User: Which surface of the target does this nanobody cover? The target is a bacterial polymerase nucleotidyl transferase domain-containing protein.

Target sequence: MVTVSDEILEKLKRFLGMVSASGLHVERAILFGSYAKGSGGTWSDIDIALVSKDFTGIGFYDRKRVNPFLIKVDSRIEPHPFRSEDFTEENPFVKEILKQGIEITRDI

Starting nanobody: QVQLQESGGGLVQPGGSLRLSCAASGDDFEPKSEGWYRQSPGKQRELVATILDEGLRVHVYSVKGRFTISRENAKNAWYLQMNSLKPEDTGVYYCHAAFSTGSSSWGQGTQVTVSS

Folding the sequences together gives this model.
Amino acid sequence: MVTVSDEILEKLKRFLGMVSASGLHVERAILFGSYAKGSGGTWSDIDIALVSKDFTGIGFYDRKRVNPFLIKVDSRIEPHPFRSEDFTEENPFVKEILKQGIEITRDI
Amino acid sequence: QVQLQESGGGLVQPGGSLRLSCAASGDDFEPKSEGWYRQSPGKQRELVATILDEGLRVHVYSVKGRFTISRENAKNAWYLQMNSLKPEDTGVYYCHAAFSTGSSSWGQGTQVTVSS
Repeated sequence: MVTVSDEILEKLKRFLGMVSASGLHVERAILFGSYAKGSGGTWSDIDIALVSKDFTGIGFYDRKRVNPFLIKVDSRIEPHPFRSEDFTEENPFVKEILKQGIEITRDI
Repeated sequence: QVQLQESGGGLVQPGGSLRLSCAASGDDFEPKSEGWYRQSPGKQRELVATILDEGLRVHVYSVKGRFTISRENAKNAWYLQMNSLKPEDTGVYYCHAAFSTGSSSWGQGTQVTVSS
């Protein structure tokens, strides 16, 4: 058993690829929650933080912008959009994401 | 059948560095992802870092900035450069490859021990 399965990594790759192709520039993408800890079950959300200057900061509109892509990949994907300026450790939720998350980055 | 072989493990002091290598042999090695996992006693095998298609890399946050995964496409080999090692990095490190068939391959593991 492993903390993060190949299936989850492939789904995240596909989702982030579609988001990028839509013209939304994702600065940071971080898997967190049960799937990052290896405790995710069939009923658990796949929680992913998305950081972008292209987000409005209004969660309803920002999630709506990426929802079509998650439906095509896995409806358990739960996006957590953040504007770049809002993604700071002063926010306790962001601090927890950074503490236990799994970050996906681009080639240097 | 694909076989994976790790090398480069060992005993190192805190703050030291190691470079792990994984070499793949066998027919038609065309993975979707190549990676490194580790297992400490009493814990499940955890993801450390993975190379995905399209220039994406995945690192657990606890090793980001200290560990770097890289690949040499022409050699069917990938590496884990581990810097600033800490006692909590101690464990057995496994290389891993996943394929489009849904199958995967594991190495036998190499021990990394970080201790004074």

Reply: Mainly the two ends of the target chain: the opening loop with the helix bearing Asp6, Leu9, Glu10 and Lys13, and the strand and tail from Ile102 to Asp107. Nanobody numbering here is sequential, without an antibody scheme. All structures and outcomes are computed, and none has been tested experimentally.

User: The nanobody's Leu52, in CDR2, rests against target Lys13. What does L52Y do?

Reply: Predicted affinity falls sharply, and no reliable binding pose emerges. A tyrosine ring may be too bulky beside the helix. The starting design remains the template, the best so far, on which each swap is made.

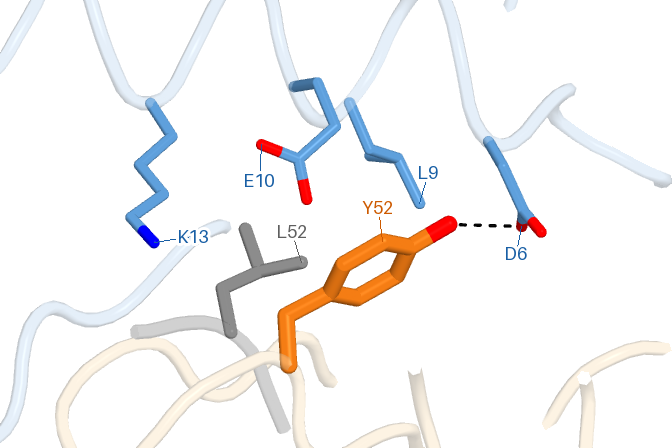
L52Y near target Asp6, Leu9, Glu10 and Lys13, with the old side chain gray, the new one orange and target residues blue. Throughout, dashed lines are the polar contacts of just the one model drawn; the discussion ignores those that don't recur across predictions.

User: Arg57 in CDR2 pairs backbones with target Thr105 and forms a salt bridge with target Asp107. What about R57I?

Reply: This variant scores above the start and becomes the template. Isoleucine keeps the pairing, adds a hydrogen bond to Thr105 through its backbone and still lies against Asp107. The salt bridge appears dispensable, and a branched side chain may favor the extended shape that pairing needs.

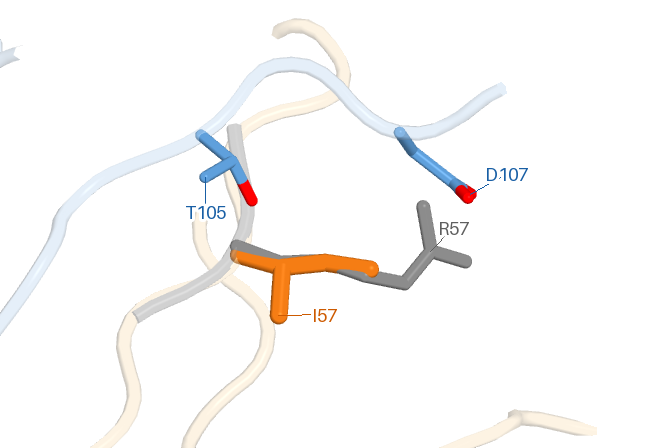
R57I with target Thr105 and Asp107.

User: With Ile57 now against those two target residues, how does I57L fare?

Reply: Predicted affinity is essentially unchanged, so Ile57 stays. Leucine loses the extra hydrogen bond but retains the pairing and the Asp107 contact, suggesting that the exact branching matters little.

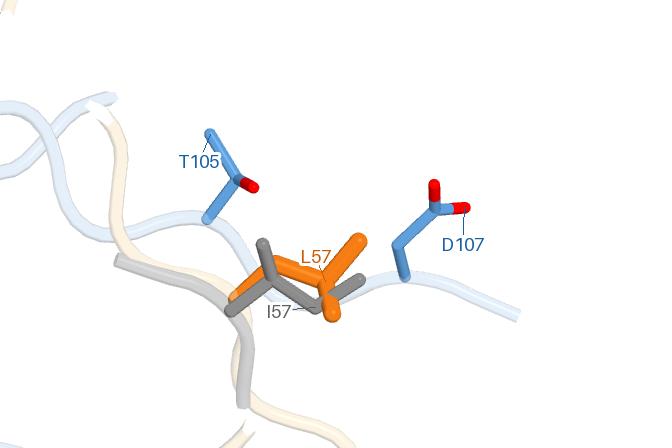
I57L beside target Thr105 and Asp107.

User: And I57K, at the same spot by target Thr105 and Asp107?

Reply: It is expected to hurt badly, with no dependable pose. The contacts don't explain this: the starting arginine is also long and positive, yet is accommodated.

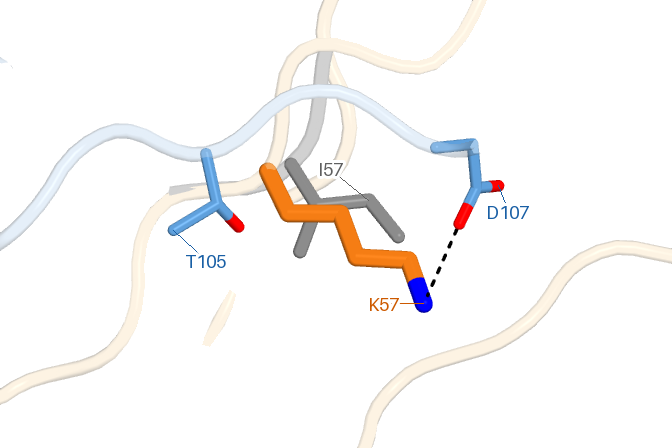
I57K alongside target Thr105 and Asp107.

User: In this template, Leu52 touches target Leu9 as well as Lys13. What does L52Y do here?

Reply: Again the variant scores far below the template, without a credible pose. The same result in both backgrounds supports the idea that this site suits a smaller aliphatic side chain.

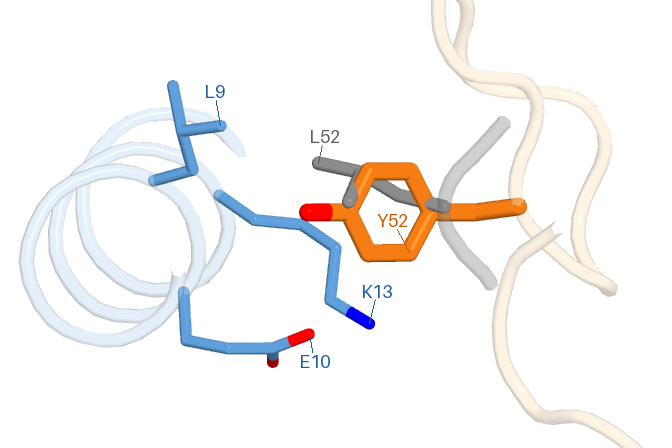
L52Y near target Leu9, Glu10 and Lys13.

User: In CDR3, His96 hydrogen-bonds to target Asp6, which the nanobody's Ser104 only grazes. What about H96F+S104P?

Reply: Predicted affinity drops steeply, and the pose becomes uncertain. Phenylalanine cannot make that hydrogen bond, and proline may distort the loop, but their effects can't be separated.

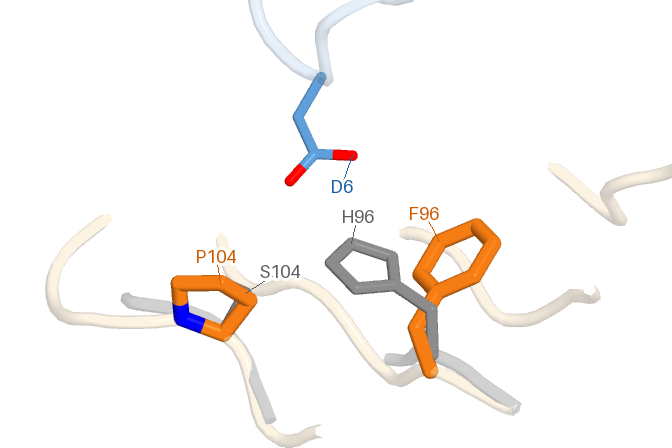
H96F+S104P laid onto the template's pose, with target Asp6.

User: Gly55 in CDR2 makes a backbone hydrogen bond with target Asp107. How does G55Y do?

Reply: It scores far below the template, with no trustworthy pose. A large side chain could disturb this turn, though the contacts leave the cause open.

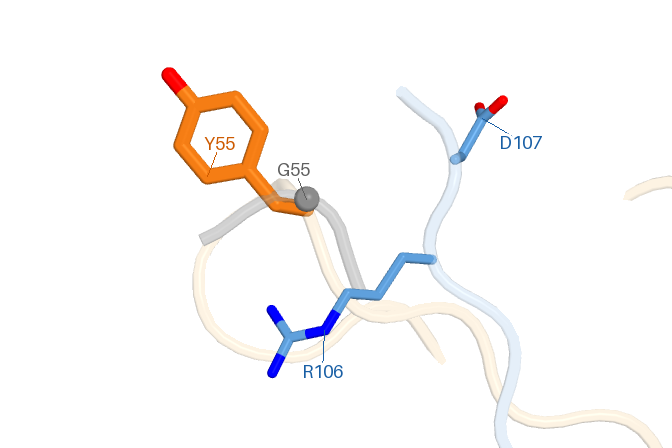
G55Y next to target Arg106 and Asp107.

User: Leu52 sits on target Leu9 and Lys13, and its neighbor Asp53 forms a salt bridge with that lysine. What happens with L52F+D53Y?

Reply: The pair is expected to hurt greatly, and no convincing complex forms. Another ring at 52 fits the crowding idea, but removing the negative charge at 53 could also contribute.

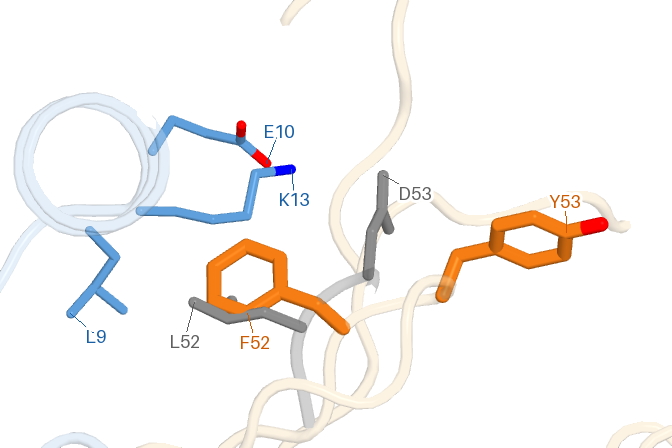
L52F+D53Y facing target Leu9, Glu10 and Lys13.

User: Glu54 in CDR2 has a backbone hydrogen bond with target Arg106. What about E54F?

Reply: Predicted affinity falls a long way, leaving no reliable pose. A backbone bond needn't depend on the side chain, so perhaps a hydrophobic ring is ill-suited to this charged edge.

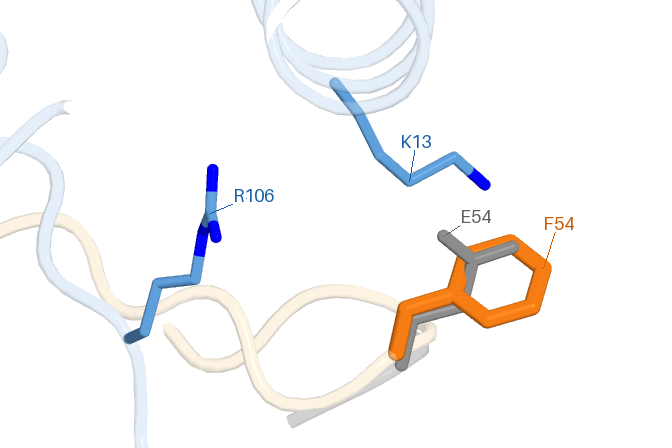
E54F near target Lys13 and Arg106.

User: Besides Glu54 at target Arg106, the nanobody has Leu56 against target Lys13, Ile104 and Arg106. How does E54R+L56Y fare?

Reply: This variant lands far below the template in predicted affinity, with its pose unresolved. Arginine might repel the target's positive residues, or tyrosine might overfill the leucine's space. Either could be responsible.

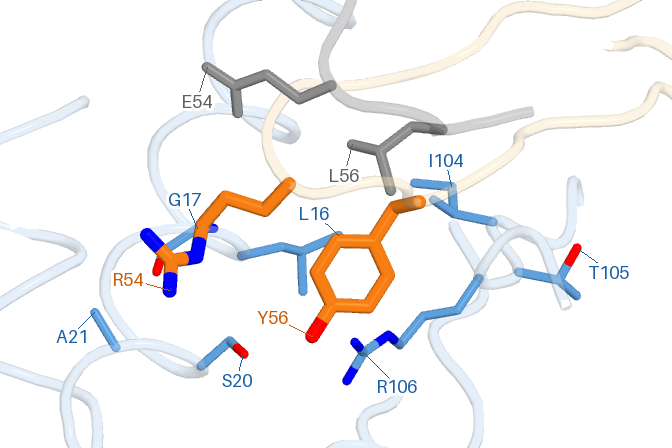
E54R+L56Y with target Leu16, Gly17, Ser20, Ala21, Ile104, Thr105 and Arg106.

User: Ser33 in CDR1 just brushes target Asp6, while Ile57 lies by target Thr105 and Asp107. What does S33L+I57F do?

Reply: Predicted affinity rises, and both swaps enter the template. Leu33 reaches across target Asp6, Leu9 and Glu10, while Phe57 keeps the backbone pairing and the Asp107 contact. Fuller coverage of the helix is a plausible reason, although neither swap is tested alone.

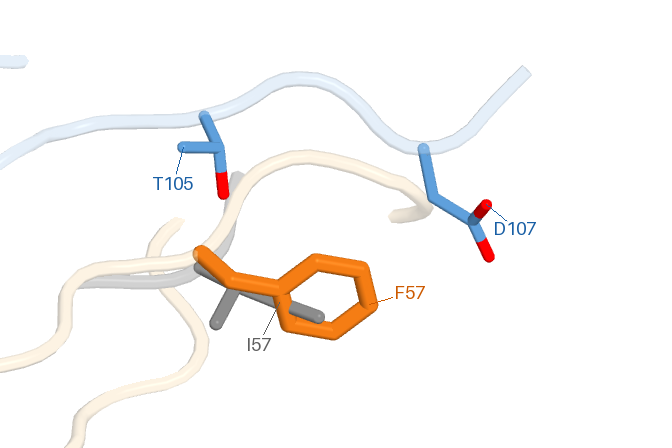
The I57F swap with target Thr105 and Asp107.

User: Lys32 in CDR1 leans on target Glu10, and Phe57 meets target Thr105 and Asp107. What about K32L+F57R?

Reply: It scores far below the template. Arg57 restores the salt bridge to Asp107, but Leu32 hardly reaches target Glu10 or Lys13. Losing the positive charge near Glu10 may matter, yet isoleucine has already outscored arginine at 57, so both swaps are suspects.

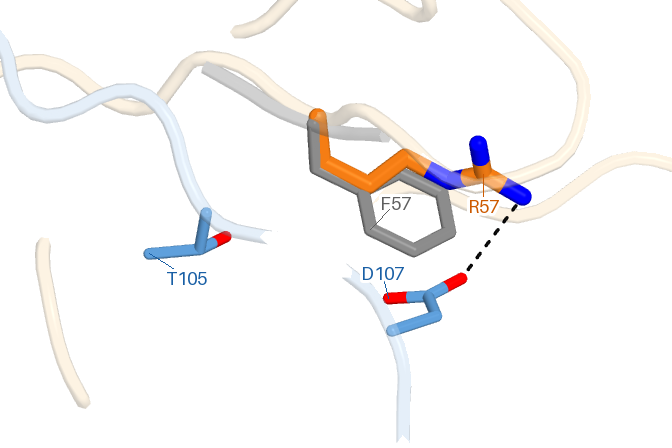
The F57R swap beside target Thr105 and Asp107.

User: Glu54 now only skims target Arg106, and Gly55 still bonds to the backbone of target Asp107. How about E54Q+G55F?

Reply: Predicted affinity holds about level, and the template is unchanged. Gln54 has no lasting target contact, while Phe55 preserves the backbone bond. Position 55 can therefore take a ring in this background, so bulk alone is a poor explanation for G55Y.

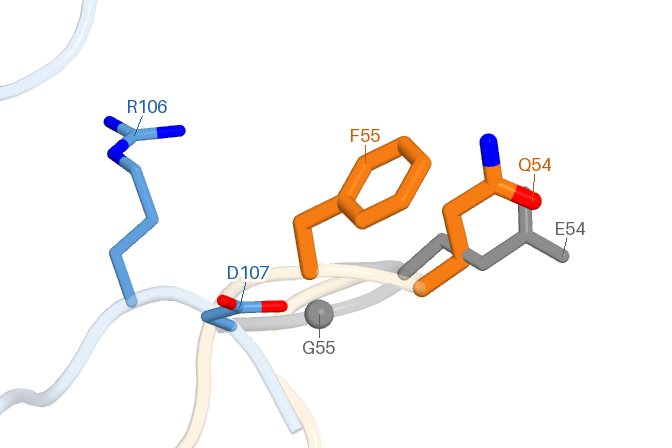
E54Q+G55F near target Arg106 and Asp107.

User: Val58 in CDR2 presses against target Ile104. What does V58E do?

Reply: It is expected to hurt severely, and the model finds no secure pose. Burying a longer, charged side chain against a hydrophobic residue is probably costly.

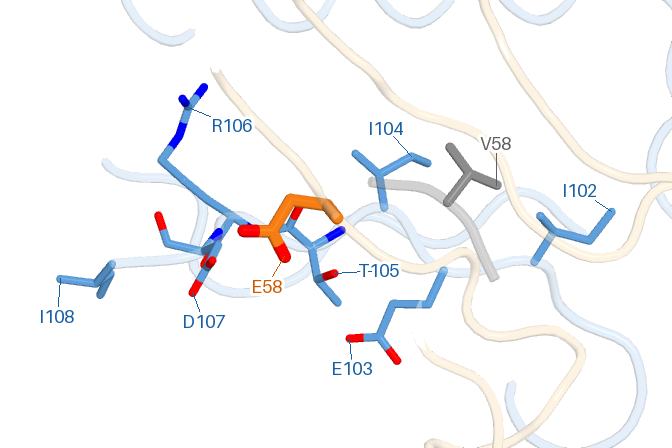
V58E laid onto the template's pose, with target Ile102 through Ile108.

User: His59 in CDR2 pairs backbones with target Glu103, and His96 touches and hydrogen-bonds to target Asp6. What about H59Y+H96Y?

Reply: Predicted affinity falls, so both histidines stay. The tyrosines keep those interactions, but Leu33 loses contact with target Leu9, and Leu52 with target Ile104. The larger rings may shift the fit, though which one matters is unclear.

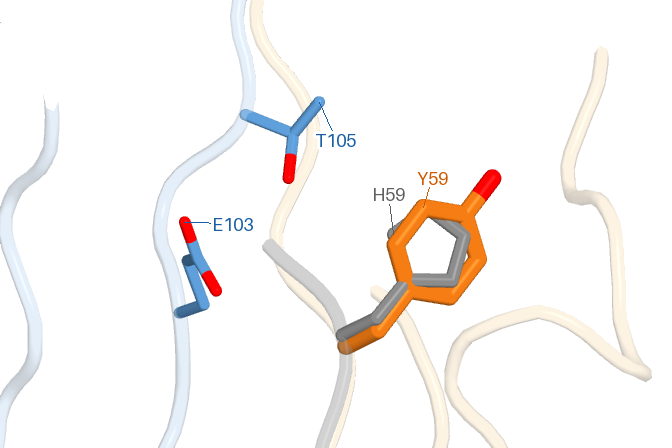
The H59Y swap with target Glu103 and Thr105.

User: Returning to Val58, against target Ile104, how does V58A fare?

Reply: It scores above the template and takes its place. Alanine makes only light contact with target Leu9, Ile102, Glu103 and Ile104. Elsewhere, Phe57 moves from target Asp107 to Arg106, Gly55 loses its backbone bond, and framework Thr68 reaches target Ile108. The smaller side chain may let the two surfaces settle together more comfortably.

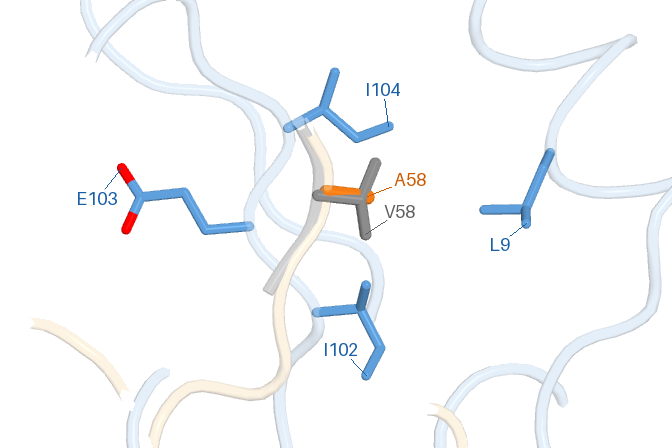
V58A among target Leu9, Ile102, Glu103 and Ile104.

User: Ala58 lightly touches those four target residues, and the nanobody's Ser104 grazes target Asp6. What happens with A58Y+S104G?

Reply: Predicted affinity plunges, and no reliable pose remains, so neither swap is kept. Tyrosine probably overcrowds the site that suits alanine, although glycine could also loosen CDR3.

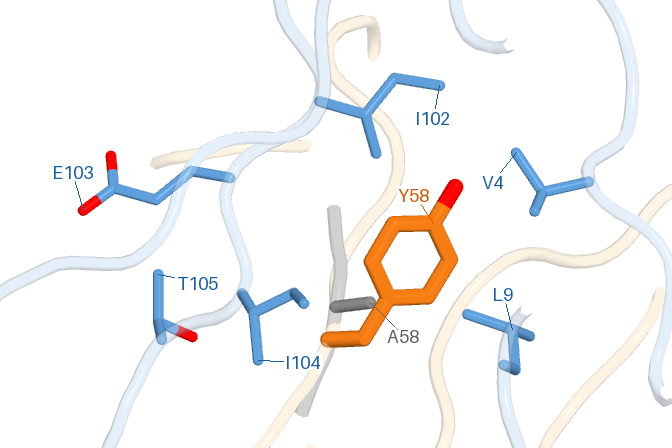
The A58Y swap with target Val4, Leu9 and Ile102 through Thr105.

User: Which design is best overall?

Reply: The one carrying S33L+R57F+V58A relative to the start. Its predicted affinity is far higher, and its interface is modelled with confidence.

Final nanobody: QVQLQESGGGLVQPGGSLRLSCAASGDDFEPKLEGWYRQSPGKQRELVATILDEGLFAHVYSVKGRFTISRENAKNAWYLQMNSLKPEDTGVYYCHAAFSTGSSSWGQGTQVTVSS

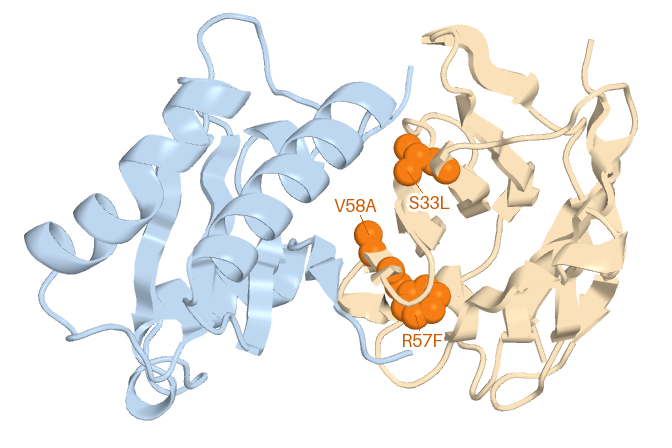
The final complex, with the target pale blue, the nanobody pale orange and side chains that differ from the start as orange spheres.

User: So what does this target want from a binder?

Reply: The predictions favor backbone pairing along its C-terminal strand, with nanobody positions 57, 59 and 61 meeting target Thr105, Glu103 and Gly101. Position 57 does well with a hydrophobic side chain and needs no salt bridge, while 58 does best with little bulk.

Against the helix, the favored design has leucines at 33 and 52, Lys32 opposite target Glu10, Asp53 by target Lys13 and His96 bonding to target Asp6. Leu56 covers target Ile104 and Arg106. Support for several of these comes only from paired swaps. Framework Tyr37, Gln44 through Leu47, and Trp106 hold the target's N-terminus, though no variant probes them.

The predictions argue against tyrosine at 52 or 55, phenylalanine at 54, lysine at 57 and glutamate at 58, and less directly against larger rings at 56, 58 and 96. Overall, they favor hydrophobic contact that fits the available space and leaves the backbone pairing intact.